# A Nanobody Interface on Protein F-93

## The target and its site

Protein F-93 is a small winged-helix protein from a virus that infects archaea. The chain modelled here, which may be one domain of the protein, was:

Target sequence: MKSTPFFYPEAIVLAYLYDNEGIATYDLYKKVNAEFPMSTATFYDAKKFLIQEGFVKERQERGEKRLYLTEKGKLFAISLKTAIETYKQIKKR

The site joined two kinds of surface. One was the flexible N-terminal stretch, from Met1 to Tyr8. The other was a set of helices offering apolar side chains (Ala11, Phe49, Leu50, Phe76, Leu80, Ala83, Ile90), hydroxyl groups (Ser79, Thr82, Thr86) and acidic residues (Glu10, Asp45, Glu71).

The binder was a nanobody, a single antibody domain that binds mainly through three loops, CDR1 to CDR3. Its residues are numbered sequentially along the chain, not by an antibody scheme.

Starting nanobody: QVQLQESGGGLVQAGGSLRLSCAASGTLDNILFMGWYRQAPGKERELVASITILGTTNYADSVKGRFTISRDNAKNTVYLQMNSLKPEDTAVYYCAVLSFGPSGRGRFYLYWGQGTQVTVSS

Predicted structure:
Amino acid sequence: MKSTPFFYPEAIVLAYLYDNEGIATYDLYKKVNAEFPMSTATFYDAKKFLIQEGFVKERQERGEKRLYLTEKGKLFAISLKTAIETYKQIKKR
Amino acid sequence: QVQLQESGGGLVQAGGSLRLSCAASGTLDNILFMGWYRQAPGKERELVASITILGTTNYADSVKGRFTISRDNAKNTVYLQMNSLKPEDTAVYYCAVLSFGPSGRGRFYLYWGQGTQVTVSS
């Protein structure tokens, strides 16, 4: 975990899913990694945690694994997204 | 090891105001955000308002302009000022905290309060 000790990978991943339900898992990784660099191992560990704790679910659809928020995940995803967007604005310079 | 205690609920006439407080006790290292959620009978729990460690707020559309969330980081306390209350605001209000665990554990923890009843009579 690098450059963002304030935000853990699982918080970032959950936040990015807010506007991206149904996205293929690797496509979410690409979106996250573009702004918050992390290894694939880190990303997939964060996904595993989120599924295990009931924030996220994964379904096999049209030949790809796709990610969705659970009802629990929906309660928190927007607040995390807002926090991350605020952080990005503060750090833009 | 973390407990949240809500206070400030009660019965109030429509148009009135209430101020909810939620104090966190125990060991909290990094509070990512604190928020208020509500659940009316027969309905799903919903976000009312949240405030992040950076001070950014989020509000449900149904309460925008009437409710204000604020926090005191030194006390680990969040407040919800509820003005112009309507009967449809009647619900149990829950405080929630999302915090990262102690020293290098790396996982966030979700804590809920036990709830405080708000009843708005017409």

In the starting model, Phe108 of CDR3 filled a pocket lined by the target's Glu10, Ala11, Phe49, Leu50 and Phe55, and Arg107 beside it formed salt bridges with Glu10 and Asp45. Phe33 of CDR1 lay against Phe76, Ser79 and Leu80. In CDR2, Ser50 and Asn58 hydrogen-bonded to Ser79 and Thr82.

Nothing here was measured: the structures are models, and each effect reported rests on how a structure prediction model scored the interface. Each variant was compared with the current lead, and its changes were carried forward only if it ranked higher.

## The outer edge of CDR2 and the tip of CDR3

The first variant combined Leu54His in CDR2 with Gly106Tyr in CDR3. It came out behind in the prediction, so the starting design remained the current lead. Leu54 had packed against the target's Phe6, Thr86, Tyr87 and Ile90; His54 kept only Thr86 and Ile90. Gly106 had grazed Tyr8 and Glu10, whereas Tyr106 found no steady partner. The more polar histidine was probably less suited to this largely apolar edge.

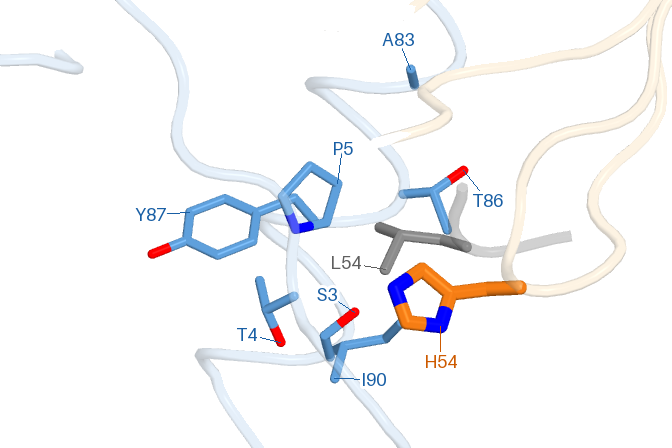
Close-up of Leu54His near the target's Thr86, Tyr87 and Ile90, with the old side chain in gray, the new one in orange and the target's residues in blue. These views use one predicted model apiece and draw its polar contacts as dashes; the text counts only contacts that most of the models share.

Leu32Ile in CDR1 and Phe108Leu in CDR3 came next. Predicted binding was about level with the current lead, and neither change was kept. Ile32 held on to Leu80 but lost Phe6 and Phe7. Leu108 still touched Glu10, Ala11, Phe49 and Phe55, losing only Leu50. Leucine is also apolar, which may be why the pocket appeared to accept it.

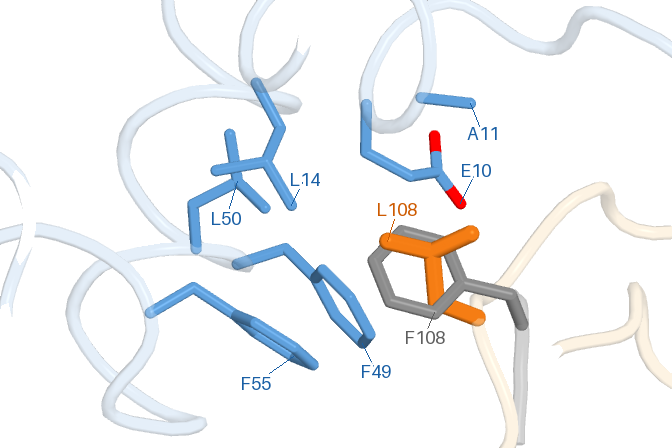
Close-up of Phe108Leu with the target's Glu10, Ala11, Phe49, Leu50 and Phe55.

## CDR1 beside the CDR3 anchor

Leu32Met, Thr52Met, Asn58Phe and Arg107Tyr were then made together. The variant ranked far lower, and the model could not place it on the target with confidence. In the lead, Leu32 packed against Phe6, Phe7 and Leu80, Thr52 against Ala83, and Asn58 hydrogen-bonded to Thr82. Arg107 made its two salt bridges and also lay on Phe49. Tyrosine carries no positive charge to offer Glu10 and Asp45, a likely part of the loss, though the four changes cannot be separated.

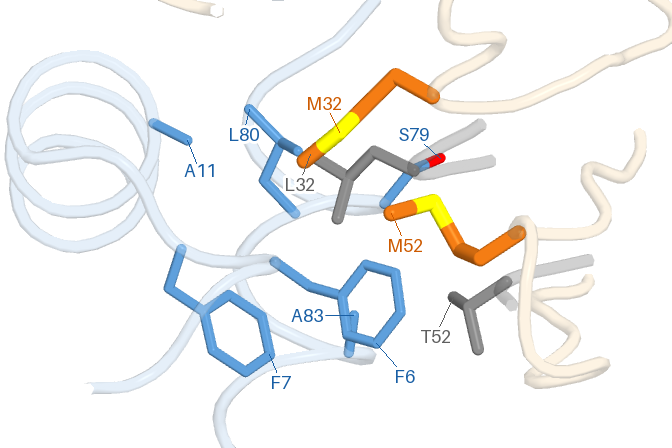
Close-up of Leu32Met and Thr52Met with the target's Phe6, Phe7, Leu80 and Ala83.

The next variant carried Leu32Tyr, Phe33Leu, Leu98Asn and Phe108Asn. Its predicted binding was far weaker, again without a dependable placement, and the lead stood. The residues replaced had all made apolar contacts: Leu32 and Phe33 as before, Leu98 with Leu80, and Phe108 within its pocket. Asparagine is polar, so the two asparagines were probably poor substitutes there.

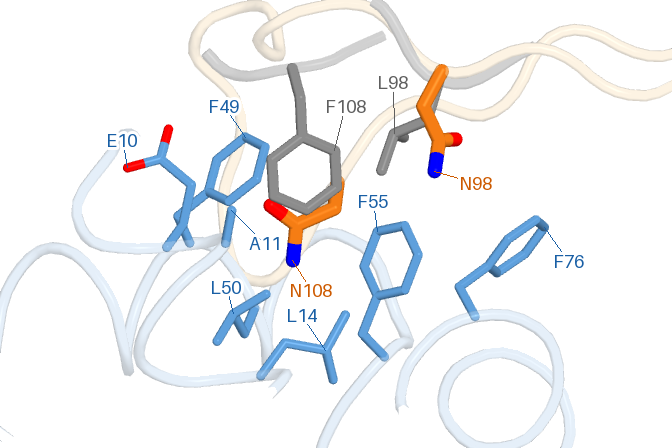
Close-up of Phe108Asn and Leu98Asn, laid onto the earlier design's pose, with the target's Ala11, Phe49, Leu50, Phe55 and Phe76.

## The Phe76 face of CDR3

Leu98Phe was paired with Leu110Val. This variant came out ahead in the prediction and became the current lead, carrying both changes. Phe98 kept the contact with the target's Leu80 and added Phe76, while Val110 held the Phe76 contact that Leu110 had made. Leu32, itself unaltered, also reached Ala83. The larger aromatic ring at 98 plausibly helped by covering more apolar surface, but the pair was not tested apart.

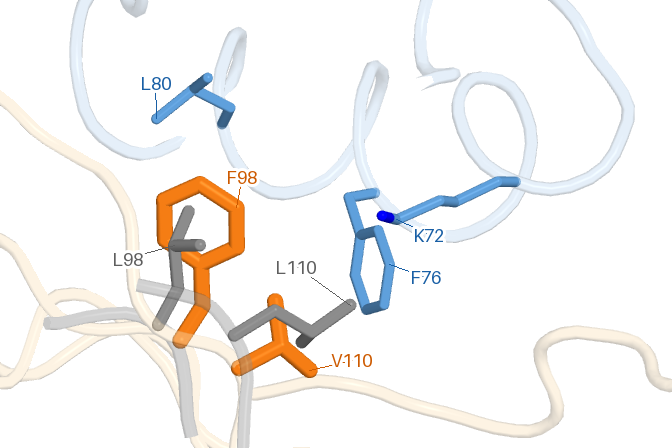
Close-up of Leu98Phe and Leu110Val with the target's Lys72, Phe76 and Leu80.

From this lead, Phe108Gly was combined with Val110Thr. The variant ranked far lower and was set aside. Gly108 only brushed Phe49, giving up Glu10, Ala11, Leu50 and Phe55, while Thr110 still packed on Phe76. Phe98 gained Phe55; Phe100 gained Glu10 but lost Phe7, and Leu32 lost Ala83. Glycine has no side chain to fill the pocket, which is the likeliest reason for the drop.

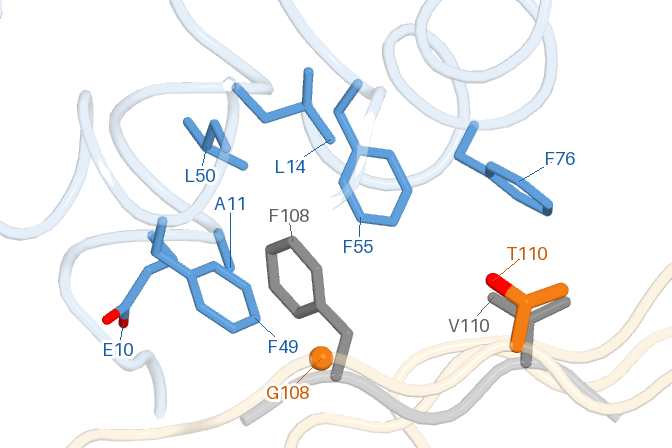
Close-up of Phe108Gly and Val110Thr with the target's Glu10, Phe49, Leu50, Phe55 and Phe76.

## Phe33 and its surroundings

Phe33Asp, Thr56Leu, Ser103Thr and Arg107Gly were introduced together. Predicted binding was far weaker, with no reliable position for the binder, so the lead did not change. There, Phe33 covered Phe76, Ser79 and Leu80; Thr56 packed on Thr82 and hydrogen-bonded to Thr86; Ser103 skimmed Tyr8; and Arg107 paired with Glu10 while resting on Phe49. A charged aspartate probably sat badly among Phe33's partly apolar neighbors, and losing the arginine's charge may have added to the harm.

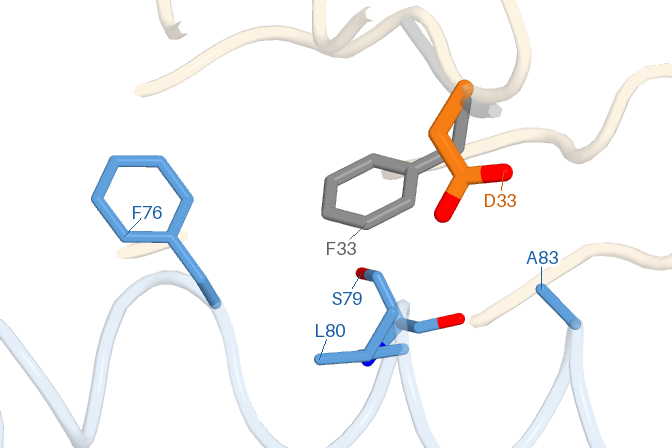
Close-up of Phe33Asp, laid onto the earlier design's pose, with the target's Phe76, Ser79, Leu80 and Ala83.

Another set comprised Phe33Trp, Phe100Leu, Ser103Tyr and Phe108Asn. It too fell far behind in the prediction, and its placement was uncertain. Phe33 and Phe108 had the contacts already described, and Phe100 packed on the target's Phe6, Phe7, Tyr8 and Ala11. Polar asparagine in the Phe108 pocket offers a plausible reason, but the effect of tryptophan at 33 could not be judged separately.

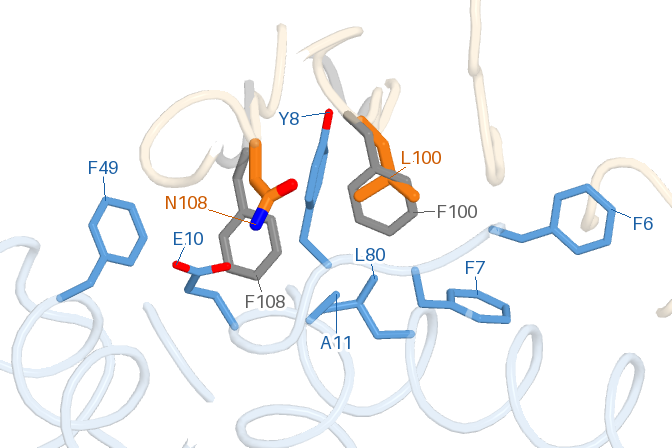
Close-up of Phe108Asn and Phe100Leu with the target's Phe6, Phe7, Tyr8, Ala11 and Phe49.

A smaller variant paired Leu32His with Phe33Gly. It ranked far lower than the current lead, and the model gave no trustworthy arrangement. Leu32 had packed on Pro5, Phe7 and Ala83, next to Phe33 on Phe76, Ser79 and Leu80. Glycine removed the whole Phe33 side chain and histidine put a more polar group beside it; both probably reduced apolar contact.

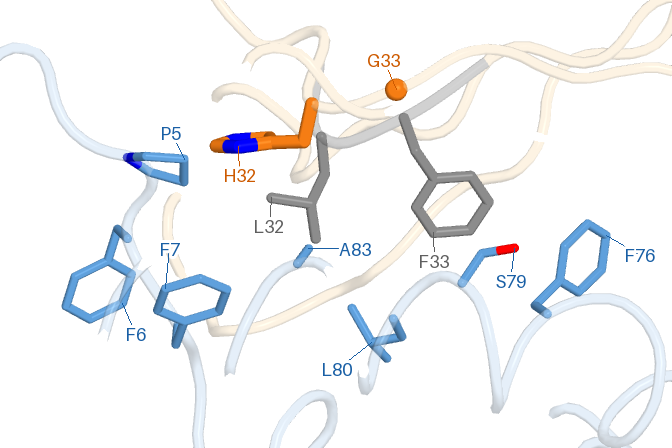
Close-up of Leu32His and Phe33Gly, laid onto the earlier design's pose, with the target's Pro5, Phe7, Phe76, Leu80 and Ala83.

Leu32Thr, Ser50Glu, Phe98Gly and Arg107Lys followed as a group. Predicted binding dropped by a large margin, with no settled placement, and none of the four was carried forward. The lead had Ser50 hydrogen-bonded to Ser79, Phe98 on Phe76 and Leu80, and Arg107 in its salt bridge with Glu10. Lysine keeps the positive charge, so charge loss at 107 cannot be the explanation here; losing the ring at 98 is a likelier contributor.

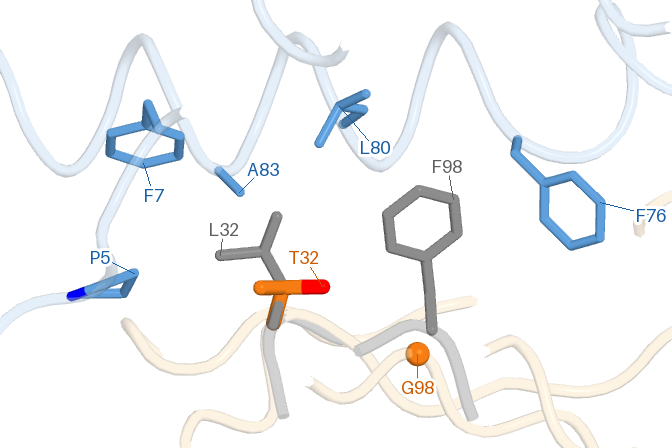
Close-up of Leu32Thr and Phe98Gly, laid onto the earlier design's pose, with the target's Phe7, Phe76, Leu80 and Ala83.

## The CDR3 turn and the floor of CDR2

The next variant brought together Leu32His, Ser50Asn, Ser103Lys and Val110Tyr. It came out far behind, although new contacts did form. Tyr110 packed on the target's Phe55 and Lys72 and hydrogen-bonded to Lys72, but it left Phe76. Asn50 preserved the bond to Ser79, His32 merely skimmed Phe6, and Lys103 had no steady partner. Phe100 gained Leu80, while Phe33 lost Phe76, Thr52 lost Ala83 and Thr56 lost its hydrogen bond to Thr86. The weaker hold on Phe76 may have outweighed the gains.

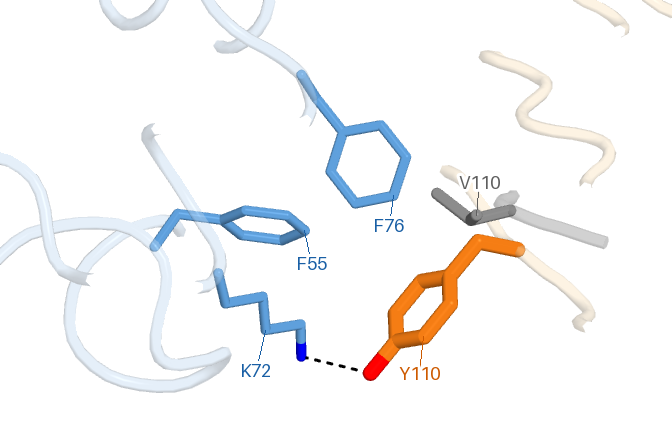
Close-up of Val110Tyr with the target's Phe55, Lys72 and Phe76.

Thr52Leu and Thr56Val in CDR2 were joined by Phe100Met and Ser103Asp in CDR3. The variant ranked higher, and all four changes entered the current lead. Leu52 packed on Thr82 as well as Ala83. Val56 stayed on Thr82 without the former hydrogen bond to Thr86. Met100 gave up Phe6 but kept Phe7, Tyr8 and Ala11, and its backbone hydrogen-bonded to Tyr8. Asp103 still only grazed Tyr8. Leu54 lost Thr86 and Asn58 lost Ile78. Leucine's larger apolar side chain at 52 may have helped, though no single change can be credited.

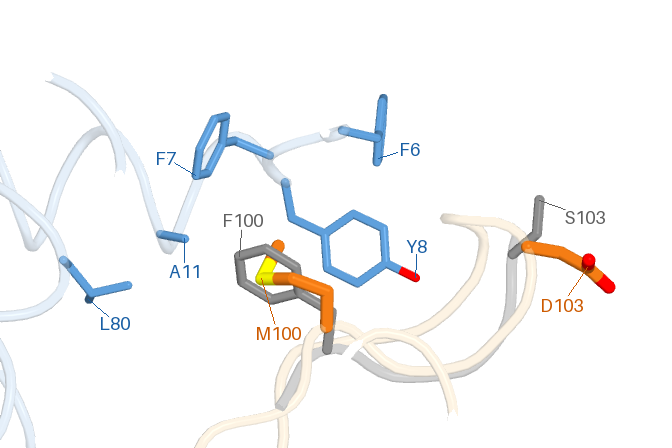
Close-up of Phe100Met and Ser103Asp with the target's Phe6, Phe7, Tyr8 and Ala11.

## Asn58 and Ser50 against the helix

Phe33Leu, Asn58Leu, Phe98Val and Val110Ile were tested next. This variant came out behind in the prediction, and the lead was retained. Leu33 kept only Ser79, and Val98 only Phe76. Leu58 exchanged the hydrogen bond to Thr82 for packing on Ile78 and Ser79. Ile110 gained Phe55 alongside Phe76, Leu32 gained Leu80 and Leu52 gained Ser79, but Val56 lost Thr82. Smaller side chains at 33 and 98 probably covered less of the apolar surface.

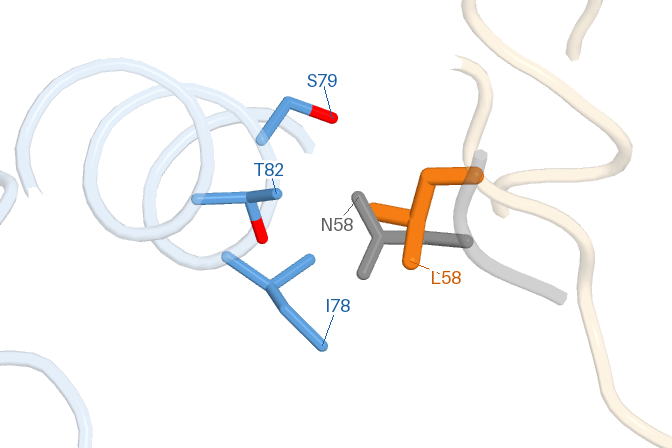
Close-up of Asn58Leu with the target's Ile78, Ser79 and Thr82.

Ser50Leu was then combined with Val110Leu, which restored the starting residue at 110. Predicted binding was far weaker, and the model settled on no clear placement. Ser50 had hydrogen-bonded to the target's Ser79, and Val110 had packed on Phe76. Leucine's side chain cannot hydrogen-bond, so losing that link is a reasonable suspicion, but the change at 110 was never isolated.

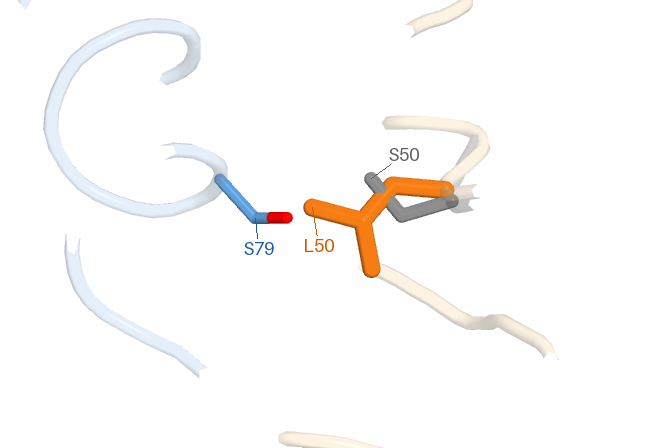
Close-up of Ser50Leu, laid onto the earlier design's pose, with the target's Ser79.

## The pocket, the salt bridges and CDR2 together

Leu52Ser, Leu54Phe, Arg107Ser and Phe108Tyr made up the next variant. It ranked far lower despite several gains. Phe54 packed on Ala83, Thr86, Tyr87 and Ile90, where Leu54 had only grazed Thr86 and Ile90; Ile53 reached Phe6, Val56 reached Thr86 and Phe98 reached Phe55. Against this, Ser52 kept Ala83 but not Thr82, and Met100 left Ala11. Tyr108 hydrogen-bonded to the backbone of Tyr8 and packed on Tyr8, Glu10 and Ala11, but lost Phe49, Leu50 and Phe55. Ser107 merely grazed Tyr8 and Phe49. Serine has no charge with which to replace the salt bridges to Glu10 and Asp45, probably a substantial cost.

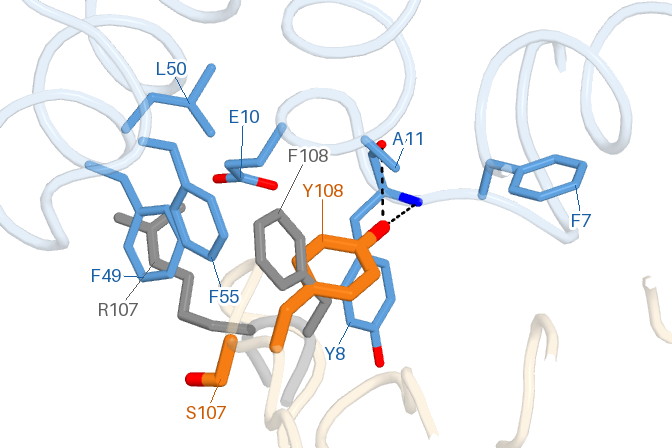
Close-up of Phe108Tyr and Arg107Ser with the target's Tyr8, Glu10, Phe49, Leu50 and Phe55.

A two-change variant, Asn58Tyr with Phe98Val, came out behind the current lead. Tyr58 packed on Ile78 but lost the hydrogen bond to Thr82. Val98 kept Phe76 and lost Leu80, while Val56 shifted from Thr82 to Thr86. The smaller valine likely left part of the apolar patch uncovered, and neither change was adopted.

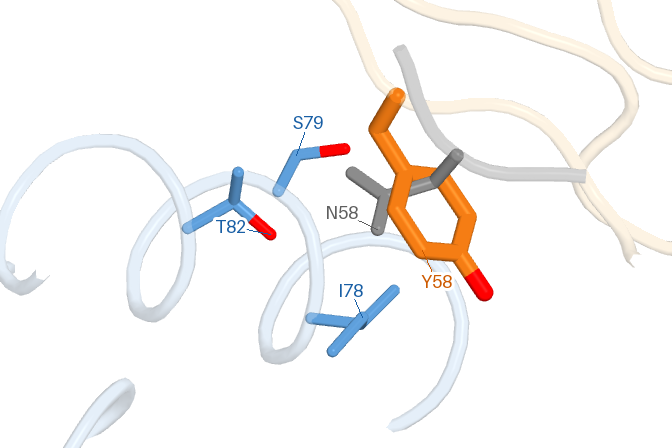
Close-up of Asn58Tyr with the target's Ile78, Ser79 and Thr82.

## CDR1 and the target's N-terminus

Asn30Ser and Leu32Val were both in CDR1. Together they came out ahead in the prediction and were carried into the current lead. Asn30 had made no steady contact, whereas Ser30 brushed the target's Lys2 and Thr4. Val32 kept the packing on Phe7, and the unaltered Ile53 gained Ser3. These modest differences do not fully explain the improvement.

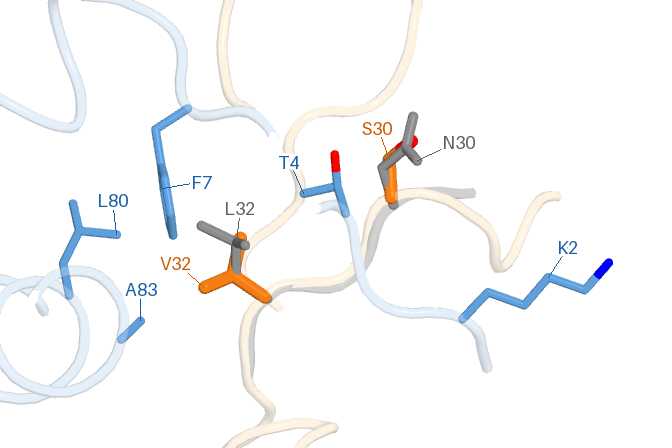
Close-up of Leu32Val and Asn30Ser with the target's Lys2, Thr4, Phe7 and Leu80.

The following variant held Asp29Asn, Phe33His, Leu52Ile and Gly106Asp. It fell far behind, and its position on the target was unresolved. In the lead, Asp29 skimmed Lys2, Phe33 covered Phe76, Ser79 and Leu80, Leu52 packed on Thr82, Ala83 and Thr86, and Gly106 grazed Tyr8 and Glu10. An aspartate at 106 would bring negative charge near Glu10, one plausible source of trouble among four.

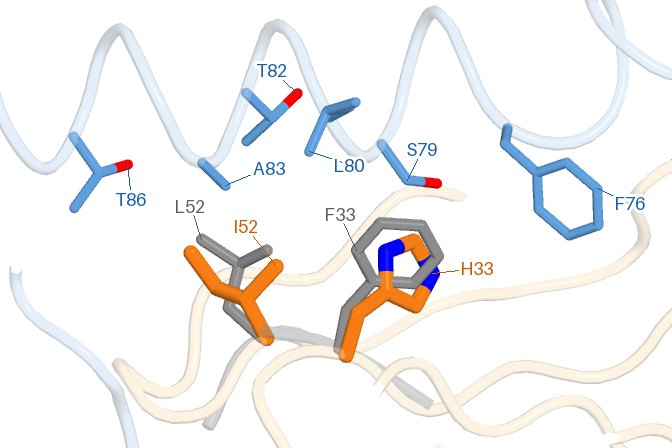
Close-up of Leu52Ile and Phe33His, laid onto the earlier design's pose, with the target's Phe76, Leu80, Thr82, Ala83 and Thr86.

Phe33Ile, Met34Asp, Asn58Met and Phe98Ser were also tried as a set. Predicted binding was far weaker, once more without a confident placement, and the lead was left as it was. Phe33 and Phe98 had shared Phe76 and Leu80, Met34 had packed on the target's Met1, and Asn58 had hydrogen-bonded to Thr82. Removing both aromatic rings from the same patch probably hurt, as may have placing a charge at 34.

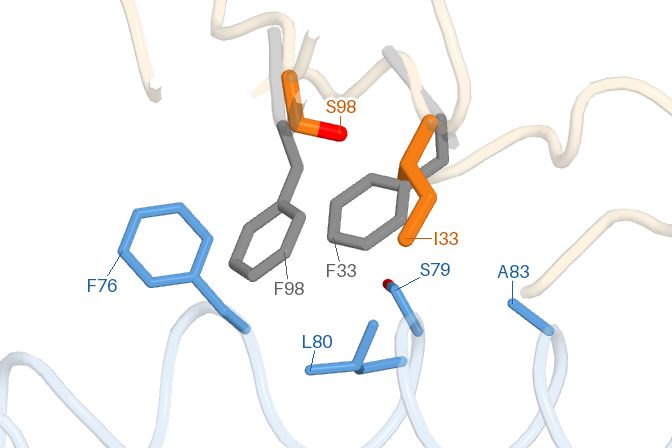
Close-up of Phe33Ile and Phe98Ser, laid onto the earlier design's pose, with the target's Phe76, Ser79, Leu80 and Ala83.

## The final interface

The best design overall was the lead formed with Asn30Ser and Leu32Val, which also carried Thr52Leu, Thr56Val, Leu98Phe, Phe100Met, Ser103Asp and Leu110Val. It ranked far higher than the starting nanobody, and its modelled interface was a confident one.

Final nanobody: QVQLQESGGGLVQAGGSLRLSCAASGTLDSIVFMGWYRQAPGKERELVASILILGVTNYADSVKGRFTISRDNAKNTVYLQMNSLKPEDTAVYYCAVFSMGPDGRGRFYVYWGQGTQVTVSS

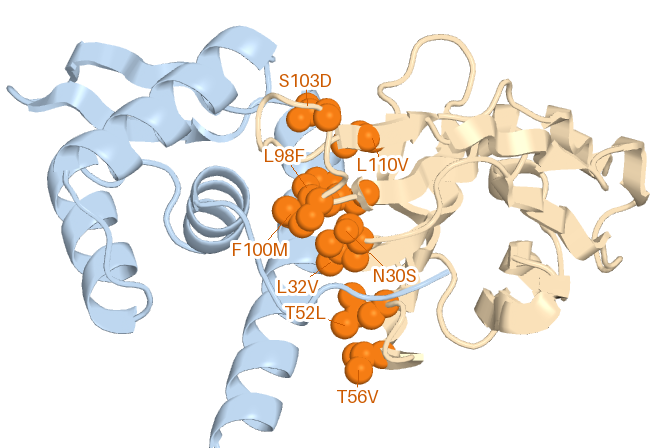
The whole final complex, with the target in pale blue, the binder in pale orange and the side chains that differ from the start as orange spheres.

## What this target wants from a binder

The predictions favored an apolar side chain at 108 to fill the pocket of Ala11, Phe49, Leu50 and Phe55. Phenylalanine was retained and leucine looked about as good, whereas variants with asparagine, glycine or tyrosine fell far behind. Beside it, they favored arginine at 107, facing Glu10 and Asp45. Every replacement ranked far lower, even lysine, though always alongside other changes.

Over Phe76 and Leu80, the predictions favored phenylalanine at both 33 and 98. No substitute at 33 came out ahead, and at 98 valine, glycine, serine and asparagine all appeared in weaker variants. Valine at 110 suited the edge of this patch, and small apolar residues suited 32, near Phe7.

In CDR2, the safer course was to keep Ser50 and Asn58, which hydrogen-bonded to Ser79 and Thr82; every variant altering either one fell behind. Leucine at 52 and valine at 56 belonged to a successful group, as did methionine at 100, but their separate contributions remain unknown.

What the predictions advised against was polar or charged side chains in the apolar patches, and loss of the positive charge facing Glu10 and Asp45. New contacts alone were a poor guide, since some variants gained several and still ranked far lower. Because most changes were tested in groups, these preferences are best treated as hypotheses for single-change tests and for measurement.